# Mutating an antibody Fv against a thioredoxin family protein

The target is a thioredoxin family protein from Eubacteriales.

Target sequence: MGKTCVKIFKLTYCGYCRRALQYVDELRAENPEFDALNIELVDEREQAEEARKHDYYYVPTFYVDDKKIHEGAVTREQVEEILRRACEKGNKKA

Starting Fv, with heavy (HC) and light (LC) chains each numbered sequentially: VH: EVKLLESGPGLVQPSQTLSLTCTVSGFSLTDYHVSWVRQPPGKGLEWIAAILRNGRTKYNSALKSRLSINRDTSKSQVFLKMNSLQTEDTAIYFCTREEDYDGLDYWGPGTMVTVSS VL: DIQMTQSPPSLSASLGDKVTITCQASQDIFSMLAWYQQKPGKAPRQLIRYASTLQLGTPSRFSGSGSGRDFSFSISNVASEDIASYYCLQYRGPRTFGAGTKLEIK

Structure prediction before any mutation:
């Protein structure tokens, strides 16, 4: 499948991660195109082996199709831009 | 209580390899990043390497070819090696801890390394 | 790599003054900047994290502000114990420090 995967590295008790995931939830609820994205969450502690394969310093960190797009705290506008870019990439593959 | 303590050789000769150990207590190496920072006498601070909580390593690009950083999580130790020492590598070497978004929050007292023939 | 330009390299103040130190990043570091105090012969002490959040035990006369590329650090009501060198650190990417500011009291 040419389905775009958004991967978000996080820790459960990280406040910046909770805010980022809240923005993701809100934006997906507001926009059906964002809701269609394949979004995978990787908990750095619970899925340490997978997390160790990726080159980042902080959580949250966003990847789109194995390319790091953003590392660290995000604003709602930044999350929207990331999701929009993921949708645009997926549309080109279709 | 969070503590970090550096140990090293003190005096070394040019061209030799520096080996430093940072022993930590009060936290797990799998929960926090640990960095090495050096300070030549009378000069500023220079970050040189880190080992992240997930085991990945990061190096100052100017020094990368001469550096390696490792750890033994069961012994709560971080190791730094620097090859091909020169006199300008003379500095106090600190190990320091980082939690996400906190920067380098706890520091060891540092260990002096003098590179002289 | 991200370069940090810290100003001034030194400053002299009277007790009770307000002083301001600045750091400018070569690229957007968001708020991933910390401020450190270092007294002679001692390890640095973190005063401020995430640009503006005071570390526990940092007196309230210390403050930090800024985001993006431009950051400021201020000491109001300067006291004799504030004689030290001060450094900014960016930790958005591979860590880089500002060159430092030496504070002297007249």
């Amino acid at each position: 499948m040419g389905k775009t995967c958004v991967k978000i590295f996080k820790l459960t008790y990280c406040g910046y991660c909770r805010r980022a995931l809240q923005y993701v939830d809100e934006l997906r609820a507001e926009n059906p195109e964002f809701d269609a994205l394949n979004i995978e969450l990787v908990d750095e502690r619970e899925q340490a082996e997978e997390a160790r394969k990726h080159d980042y310093y902080y959580v949250p960190t966003f990847y789109v199709d194995d390319k790091k797009i953003h590392e660290g705290a995000v604003t709602r506008e930044q999350v929207e831009e990331i999701l929009r870019r993921a949708c645009e990439k997926g549309n080109k593959k279709a | 209580e969070v503590k970090l303590l550096e140990s090293g050789p003190g005096l070394v000769q040019p061209s030799q390899t520096l080996s430093l150990t940072c022993t930590v207590s009060g936290f797990s190496l799998t929960d926090y990043h640990v960095s090495w920072v050096r300070q030549p006498p009378g000069k500023g601070l220079e970050w040189i390497a880190a080992i992240l909580r997930n085991g990945r390593t990061k190096y100052n690009s100017a020094l990368k070819s001469r550096l390696s950083i490792n750890r033994d999580t069961s012994k709560s130790q971080v190791f730094l090696k620097m090859n091909s020492l020169q006199t300008e590598d003379t500095a106090i070497y600190f190990c320091t801890r980082e939690e996400d978004y906190d920067g380098l929050d706890y520091w060891g007292p540092g260990t002096m390394v003098t590179v002289s023939s | 790599d991200i370069q940090m330009t810290q100003s001034p390299p030194s400053l002299s103040a009277s007790l009770g003054d307000k002083v301001t130190i600045t750091c400018q990043a070569s690229q957007d570091i968001f708020s991933m900047l910390a401020w450190y105090q270092q007294k002679p012969g001692k390890a640095p002490r973190q005063l401020i994290r995430y640009a503006s959040t005071l570390q526990l035990g940092t007196p309230s006369r210390f403050s930090g502000s800024g985001s993006g590329r431009d950051f400021s650090f201020s000491i109001s009501n300067v006291a004799s114990e504030d004689i030290a060198s001060y450094y900014c650190l960016q930790y958005r990417g591979p860590r880089t420090f500002g060159a430092g500011t030496k504070l002297e009291i007249k």

All structures and binding outcomes here are predictions from computer models of the complex, not measurements.

## 1. HC positions 54 and 101

The mutations are N to L at HC position 54 and Y to Q at HC position 101. Predicted outcome: a gain of affinity over the starting Fv, which cannot be placed reliably on the target.

HC L54, in CDR-H2, rests against target E44, A51 and R52. HC Q101, in CDR-H3, fits among target Y16, Y58, G72 and A73, and its amide hydrogen-bonds to the backbone of V59 and A73. Either mutation could be responsible. This mutant becomes the template, the design on which further mutations are made.

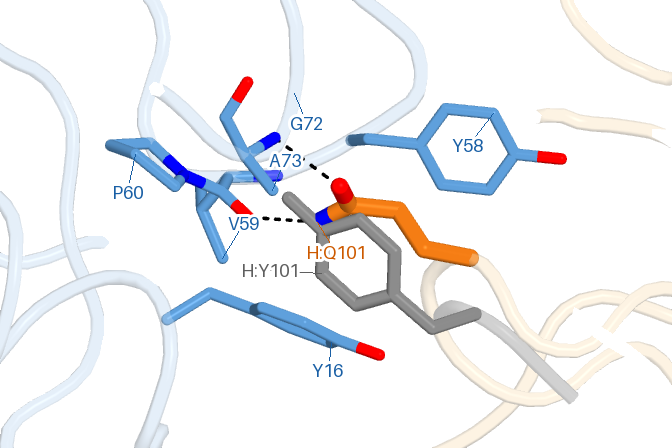
Y to Q at HC position 101 near target Y16, Y58, V59 and A73, with the old side chain gray, the new one orange and target residues blue. These views use one predicted model apiece and draw its polar contacts as dashes; the text goes by what most predictions agree on, which may be fewer bonds.

## 2. HC positions 54 and 101

The mutant with L to T at HC position 54 and Q to Y at HC position 101 looks like a worse binder than the template in the model. It has no dependable binding pose. Threonine offers less nonpolar surface, and tyrosine cannot reproduce the amide's hydrogen bonds, but the two effects are not separated. The template stays.

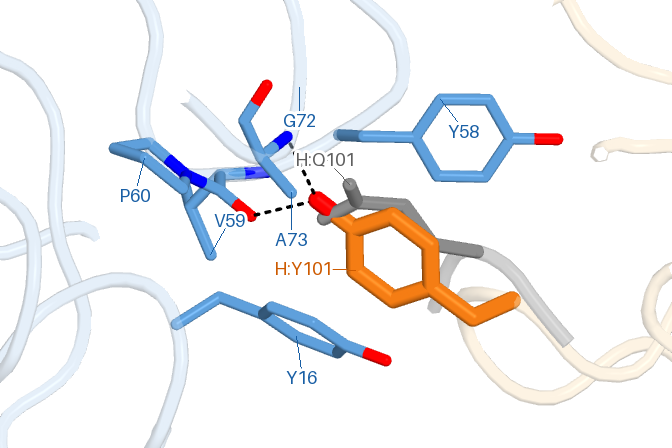
Q to Y at HC position 101, with target Y16, Y58, V59 and A73.

## 3. LC position 30

With F to R at LC position 30, the Fv is predicted to be a superior binder. In CDR-L1, phenylalanine only leans on target H70, whereas arginine hydrogen-bonds to H70 and the E71 backbone. This polar patch seems to suit a long hydrogen-bond donor, even though LC R92 loses its own bond to target E71, and LC Y91 and R95 stop packing against target Y58. The mutation is kept.

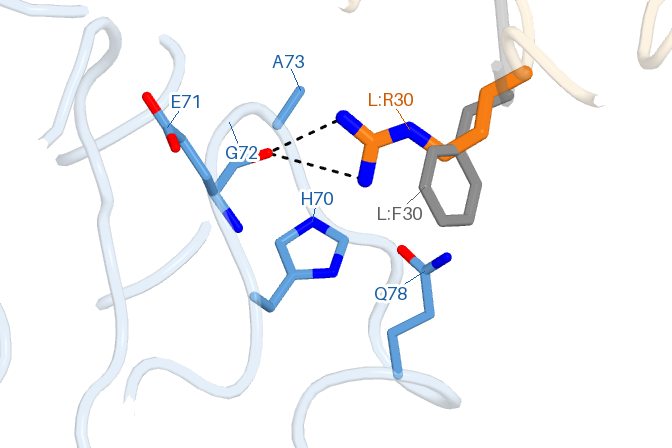
F to R at LC position 30, beside target H70 and E71.

## 4. HC positions 30 and 52

This mutant pairs T to D at HC position 30 with L to Q at HC position 52. Predicted outcome: a loss of affinity. HC position 30, in CDR-H1, only grazes target R45 in either form, and HC position 52, in CDR-H2, stays against target Y57. A polar amide may suit that ring less than leucine does, but the contacts do not settle the cause. Neither mutation is kept.

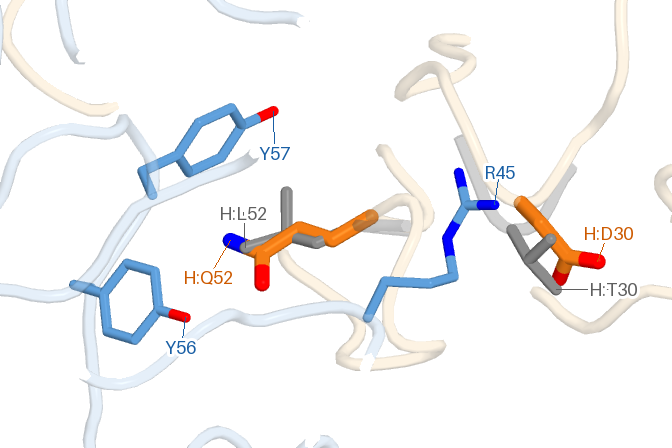
T to D at HC position 30 and L to Q at HC position 52, with target R45 and Y57.

## 5. HC position 102

The mutant with D to E at HC position 102 is modeled as a better binder than the template. Aspartate in this CDR-H3 position hardly reaches target Y16, while glutamate hydrogen-bonds to it. The charge is unchanged, so the extra methylene probably helps by bringing the carboxylate within range. This becomes the template.

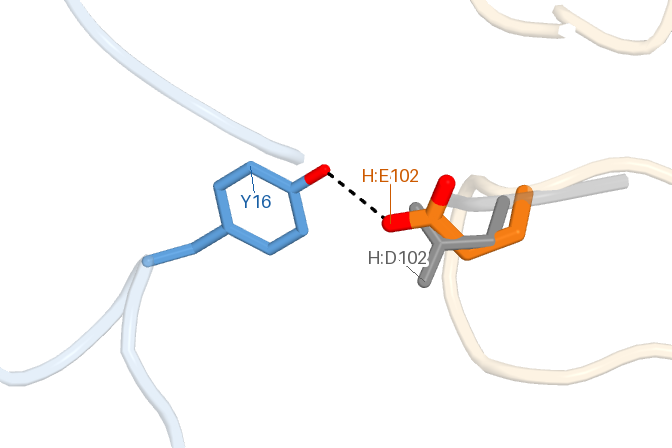
D to E at HC position 102, next to target Y16.

## 6. HC position 52

With L to F at HC position 52, the Fv is expected to be an inferior binder. Both residues lie against target Y57, but their neighbors shift. HC H33 loses its packing and hydrogen bond with target Y57, and HC L54 leaves target A51. New contacts from HC R56 to target Y57 and HC D100 to target V59 apparently do not compensate. The larger ring may crowd the site, and leucine stays.

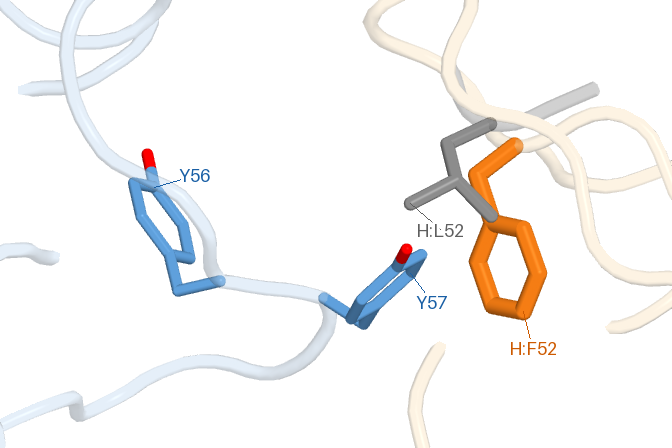
L to F at HC position 52, with target Y56 and Y57.

## 7. HC position 54

The mutation is L to Q at HC position 54. Predicted outcome: a large loss of affinity. Leucine touches target E44 and A51; glutamine keeps E44 but trades A51 for packing and a main-chain hydrogen bond with R52. Elsewhere, HC E98 gains contact with target Y58, and LC R95 loses its bond to target Y57. The methyl group of target A51 probably favors a nonpolar partner. The template is unchanged.

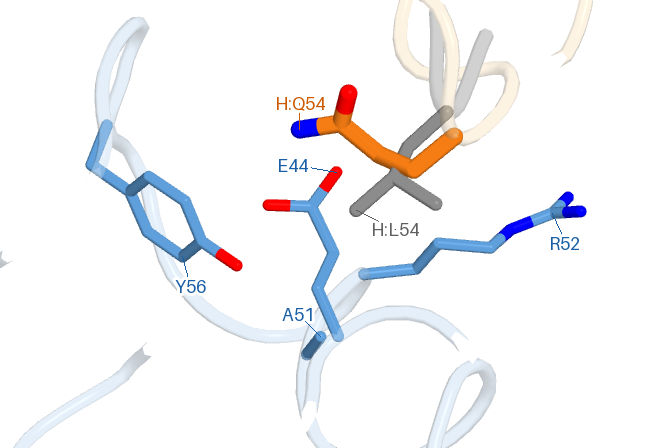
L to Q at HC position 54, among target E44, A51 and R52.

## 8. HC position 56 and LC position 91

The mutant with R to K at HC position 56 and Y to L at LC position 91 is predicted to bind neither better nor worse than the template.

HC R56, in CDR-H2, forms a salt bridge with target D55 and bonds to the backbone of R52 and H54. Lysine engages only target R52. LC position 91, in CDR-L3, bonds to target Y58 through its main chain, which leucine preserves. LC R95 loses its bond to target Y57, but new packing of HC E98 and E102 against target Y57 and Y16 may offset the losses. The template stays.

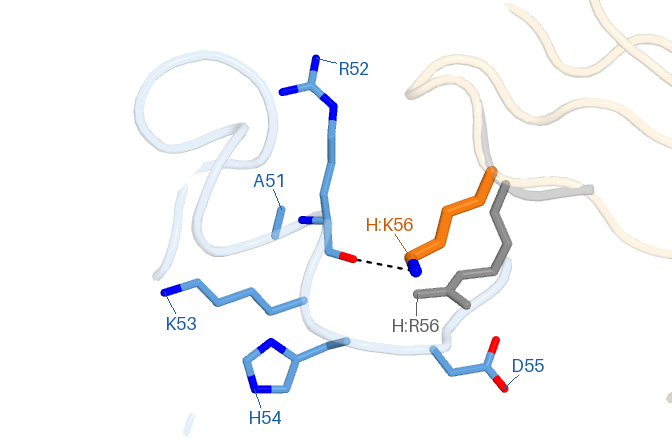
R to K at HC position 56, with target R52, H54 and D55.

## 9. HC position 100 and LC position 30

With D to V at HC position 100 and R to Q at LC position 30, the Fv is predicted to be a far inferior binder. In the template, HC D100 in CDR-H3 sits against target Y58, and LC R30 bonds to target H70 and E71. The mutant removes both charges and cannot be positioned with confidence, so contacts cannot show which change matters. Both are dropped.

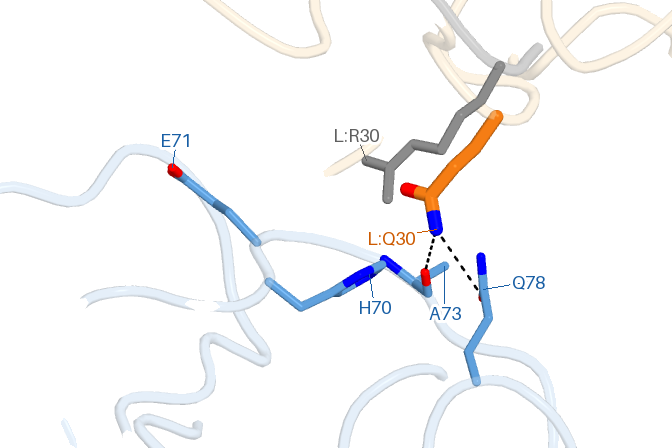
R to Q at LC position 30, near target H70, E71 and A73.

## 10. HC positions 54 and 56

This mutant combines L to E at HC position 54 with R to S at HC position 56. Predicted outcome: a large loss of affinity. No reliable complex emerges. Judging from the template, glutamate would put a negative charge beside target E44, while serine would be too short to replace arginine's bonds to target R52, H54 and D55. Neither is carried forward.

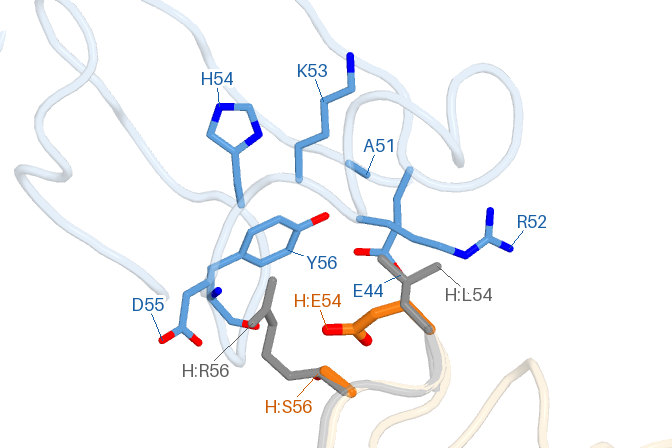
L to E at HC position 54 and R to S at HC position 56, laid onto the template's pose near target E44, A51 and D55.

## 11. HC position 101

The mutant with Q to G at HC position 101 looks like a much worse binder than the template in the model. Glycine only skims target Y16 and Y58, and the contact with G72 and the bonds to V59 and A73 disappear. HC D100 picks up a bond to the target V59 backbone, and HC E98 meets target Y58. These seem poor substitutes, which suggests that the glutamine is an anchor. It is retained.

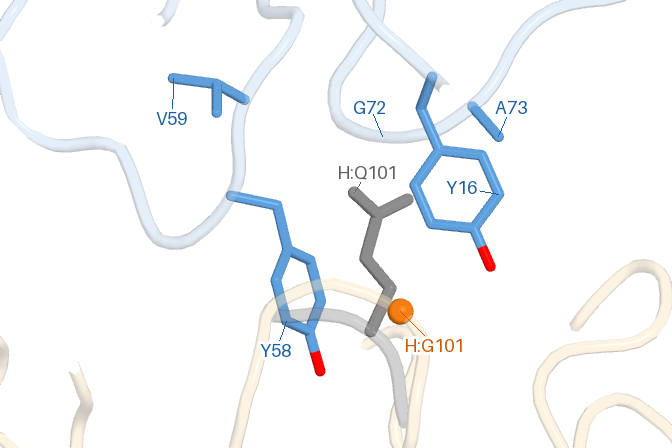
Q to G at HC position 101, with target Y16, Y58, V59 and A73.

## 12. HC position 54

With L to M at HC position 54, the Fv is expected to be an inferior binder. Methionine keeps target E44, adds R52 and Y56, and loses A51. The salt bridge from HC R56 to target D55 also breaks. The predicted penalty is smaller than glutamine's, suggesting that nonpolar character helps but leucine's branched shape matters too. The template stays.

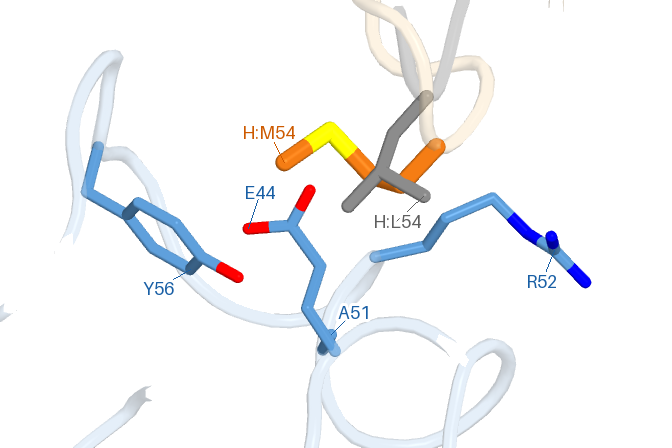
L to M at HC position 54, among target E44, A51, R52 and Y56.

## 13. HC positions 31 and 52

The mutations are D to S at HC position 31 and L to V at HC position 52. Predicted outcome: a loss of affinity. HC D31, in CDR-H1, forms a salt bridge with target R45, which serine merely brushes. Valine still meets target Y57, though it is shorter than leucine. The lost charge pair is a plausible cause, but it is not tested alone. Both mutations are dropped.

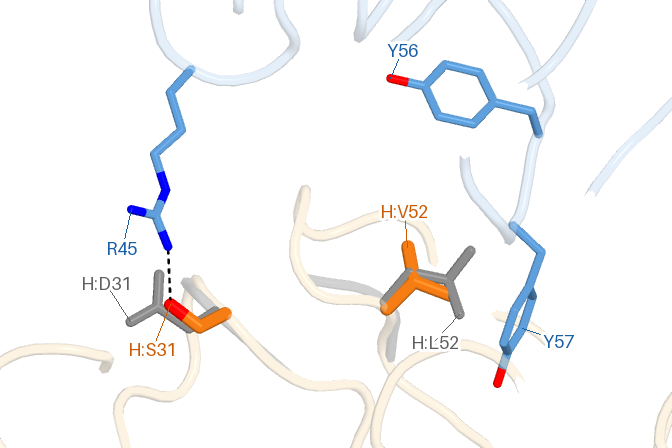
D to S at HC position 31 and L to V at HC position 52, with target R45 and Y57.

## 14. HC positions 52 and 56

The mutant with L to R at HC position 52 and R to H at HC position 56 is modeled as a far worse binder than the template.

HC R52 adds a salt bridge to target E44, packing with Y56 and a bond to the Y57 backbone. HC A50 and D100 also gain contacts. However, HC H56 keeps only the bond to target H54, HC H33 and LC R95 lose their bonds to target Y57, and HC L54 leaves target A51. The new contacts seem to come at the expense of the existing fit. The template is unchanged.

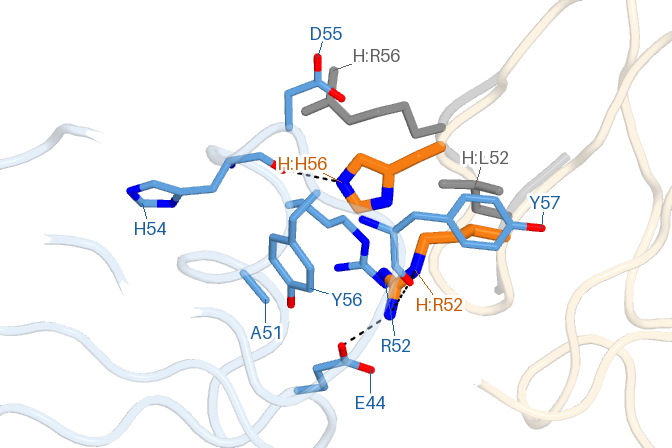
L to R at HC position 52 and R to H at HC position 56, with target E44, H54, D55 and Y57.

## 15. HC position 100

With D to N at HC position 100, the Fv is predicted to be an equivalent binder. Asparagine stays against target Y58 and adds packing and a backbone bond with V59, while HC Q101 gains packing with target A73. The negative charge appears dispensable, and the extra contacts bring no clear benefit. The template keeps aspartate.

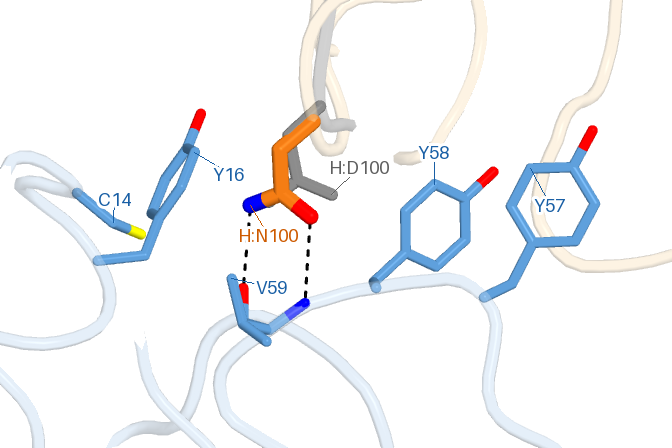
D to N at HC position 100, beside target Y58 and V59.

## 16. HC positions 52 and 53

This mutant has L to N at HC position 52 and R to K at HC position 53. Predicted outcome: a large loss of affinity. The model finds no trustworthy pose. Asparagine may cover target Y57 less well than leucine, and lysine may not reproduce the CDR-H2 arginine's salt bridge with target E44, but neither idea is isolated. Both mutations are discarded.

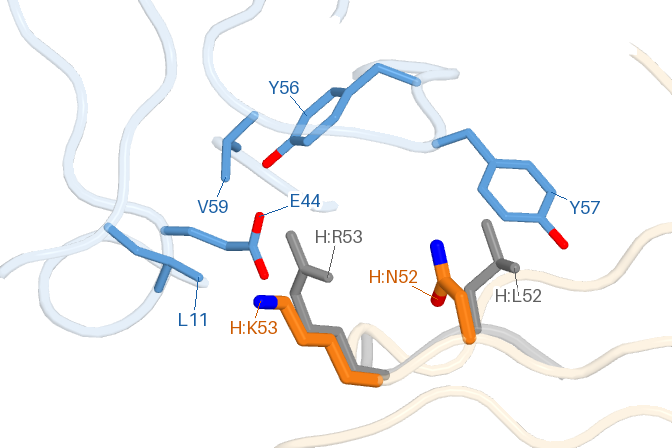
L to N at HC position 52 and R to K at HC position 53, laid onto the template's pose near target E44 and Y57.

## 17. HC position 33 and LC position 32

The mutant with H to F at HC position 33 and M to F at LC position 32 looks like a better binder than the template in the model.

In CDR-H1, histidine packs against target Y57 and bonds to its backbone; phenylalanine gives up that bond but touches both Y57 and Y58. In CDR-L1, phenylalanine takes over methionine's contact with target Y58. HC R53 now bonds to the target Y57 backbone and LC R30 to that of target A73, while LC R95 loses its bond to target Y57. Aromatic packing around the two tyrosines may explain the gain, though neither mutation can be credited alone. Both are kept.

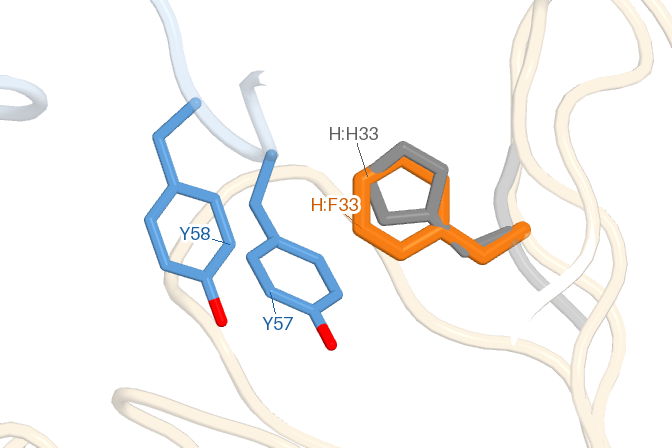
H to F at HC position 33, with target Y57 and Y58.

## What the predictions favor

Mutant 17 is the best design overall, carrying HC F33, L54, Q101 and E102 with LC R30 and F32. It is predicted to bind far better than the starting Fv, with moderate confidence in the modeled interface.

Final sequence: VH: EVKLLESGPGLVQPSQTLSLTCTVSGFSLTDYFVSWVRQPPGKGLEWIAAILRLGRTKYNSALKSRLSINRDTSKSQVFLKMNSLQTEDTAIYFCTREEDQEGLDYWGPGTMVTVSS VL: DIQMTQSPPSLSASLGDKVTITCQASQDIRSFLAWYQQKPGKAPRQLIRYASTLQLGTPSRFSGSGSGRDFSFSISNVASEDIASYYCLQYRGPRTFGAGTKLEIK

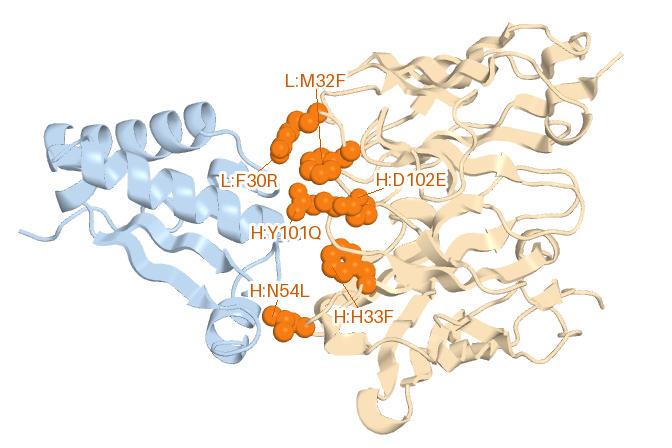
The final complex, with the target pale blue, the binder pale orange and side chains that differ from the start as orange spheres.

The predictions favor nonpolar side chains around target Y57 and Y58: leucine at HC position 52 and, tested as a pair, phenylalanines at HC position 33 and LC position 32. Leucine is also the best residue tried at HC position 54, against target A51.

Polar side chains need the reach to hydrogen-bond: HC Q101 to the backbone of target V59 and A73, HC E102 to target Y16, and LC R30 to target H70, E71 and A73. HC D31 and R53 complement the charges of target R45 and E44, while HC R56 and K58 pair with target D55, although none of these salt bridges is tested alone.

The models argue against removing the HC Q101 side chain, replacing either CDR-H2 leucine, or stripping charge from HC position 56, though that last change is only tried alongside others. Added contacts do not by themselves improve predicted binding, especially when they displace existing ones.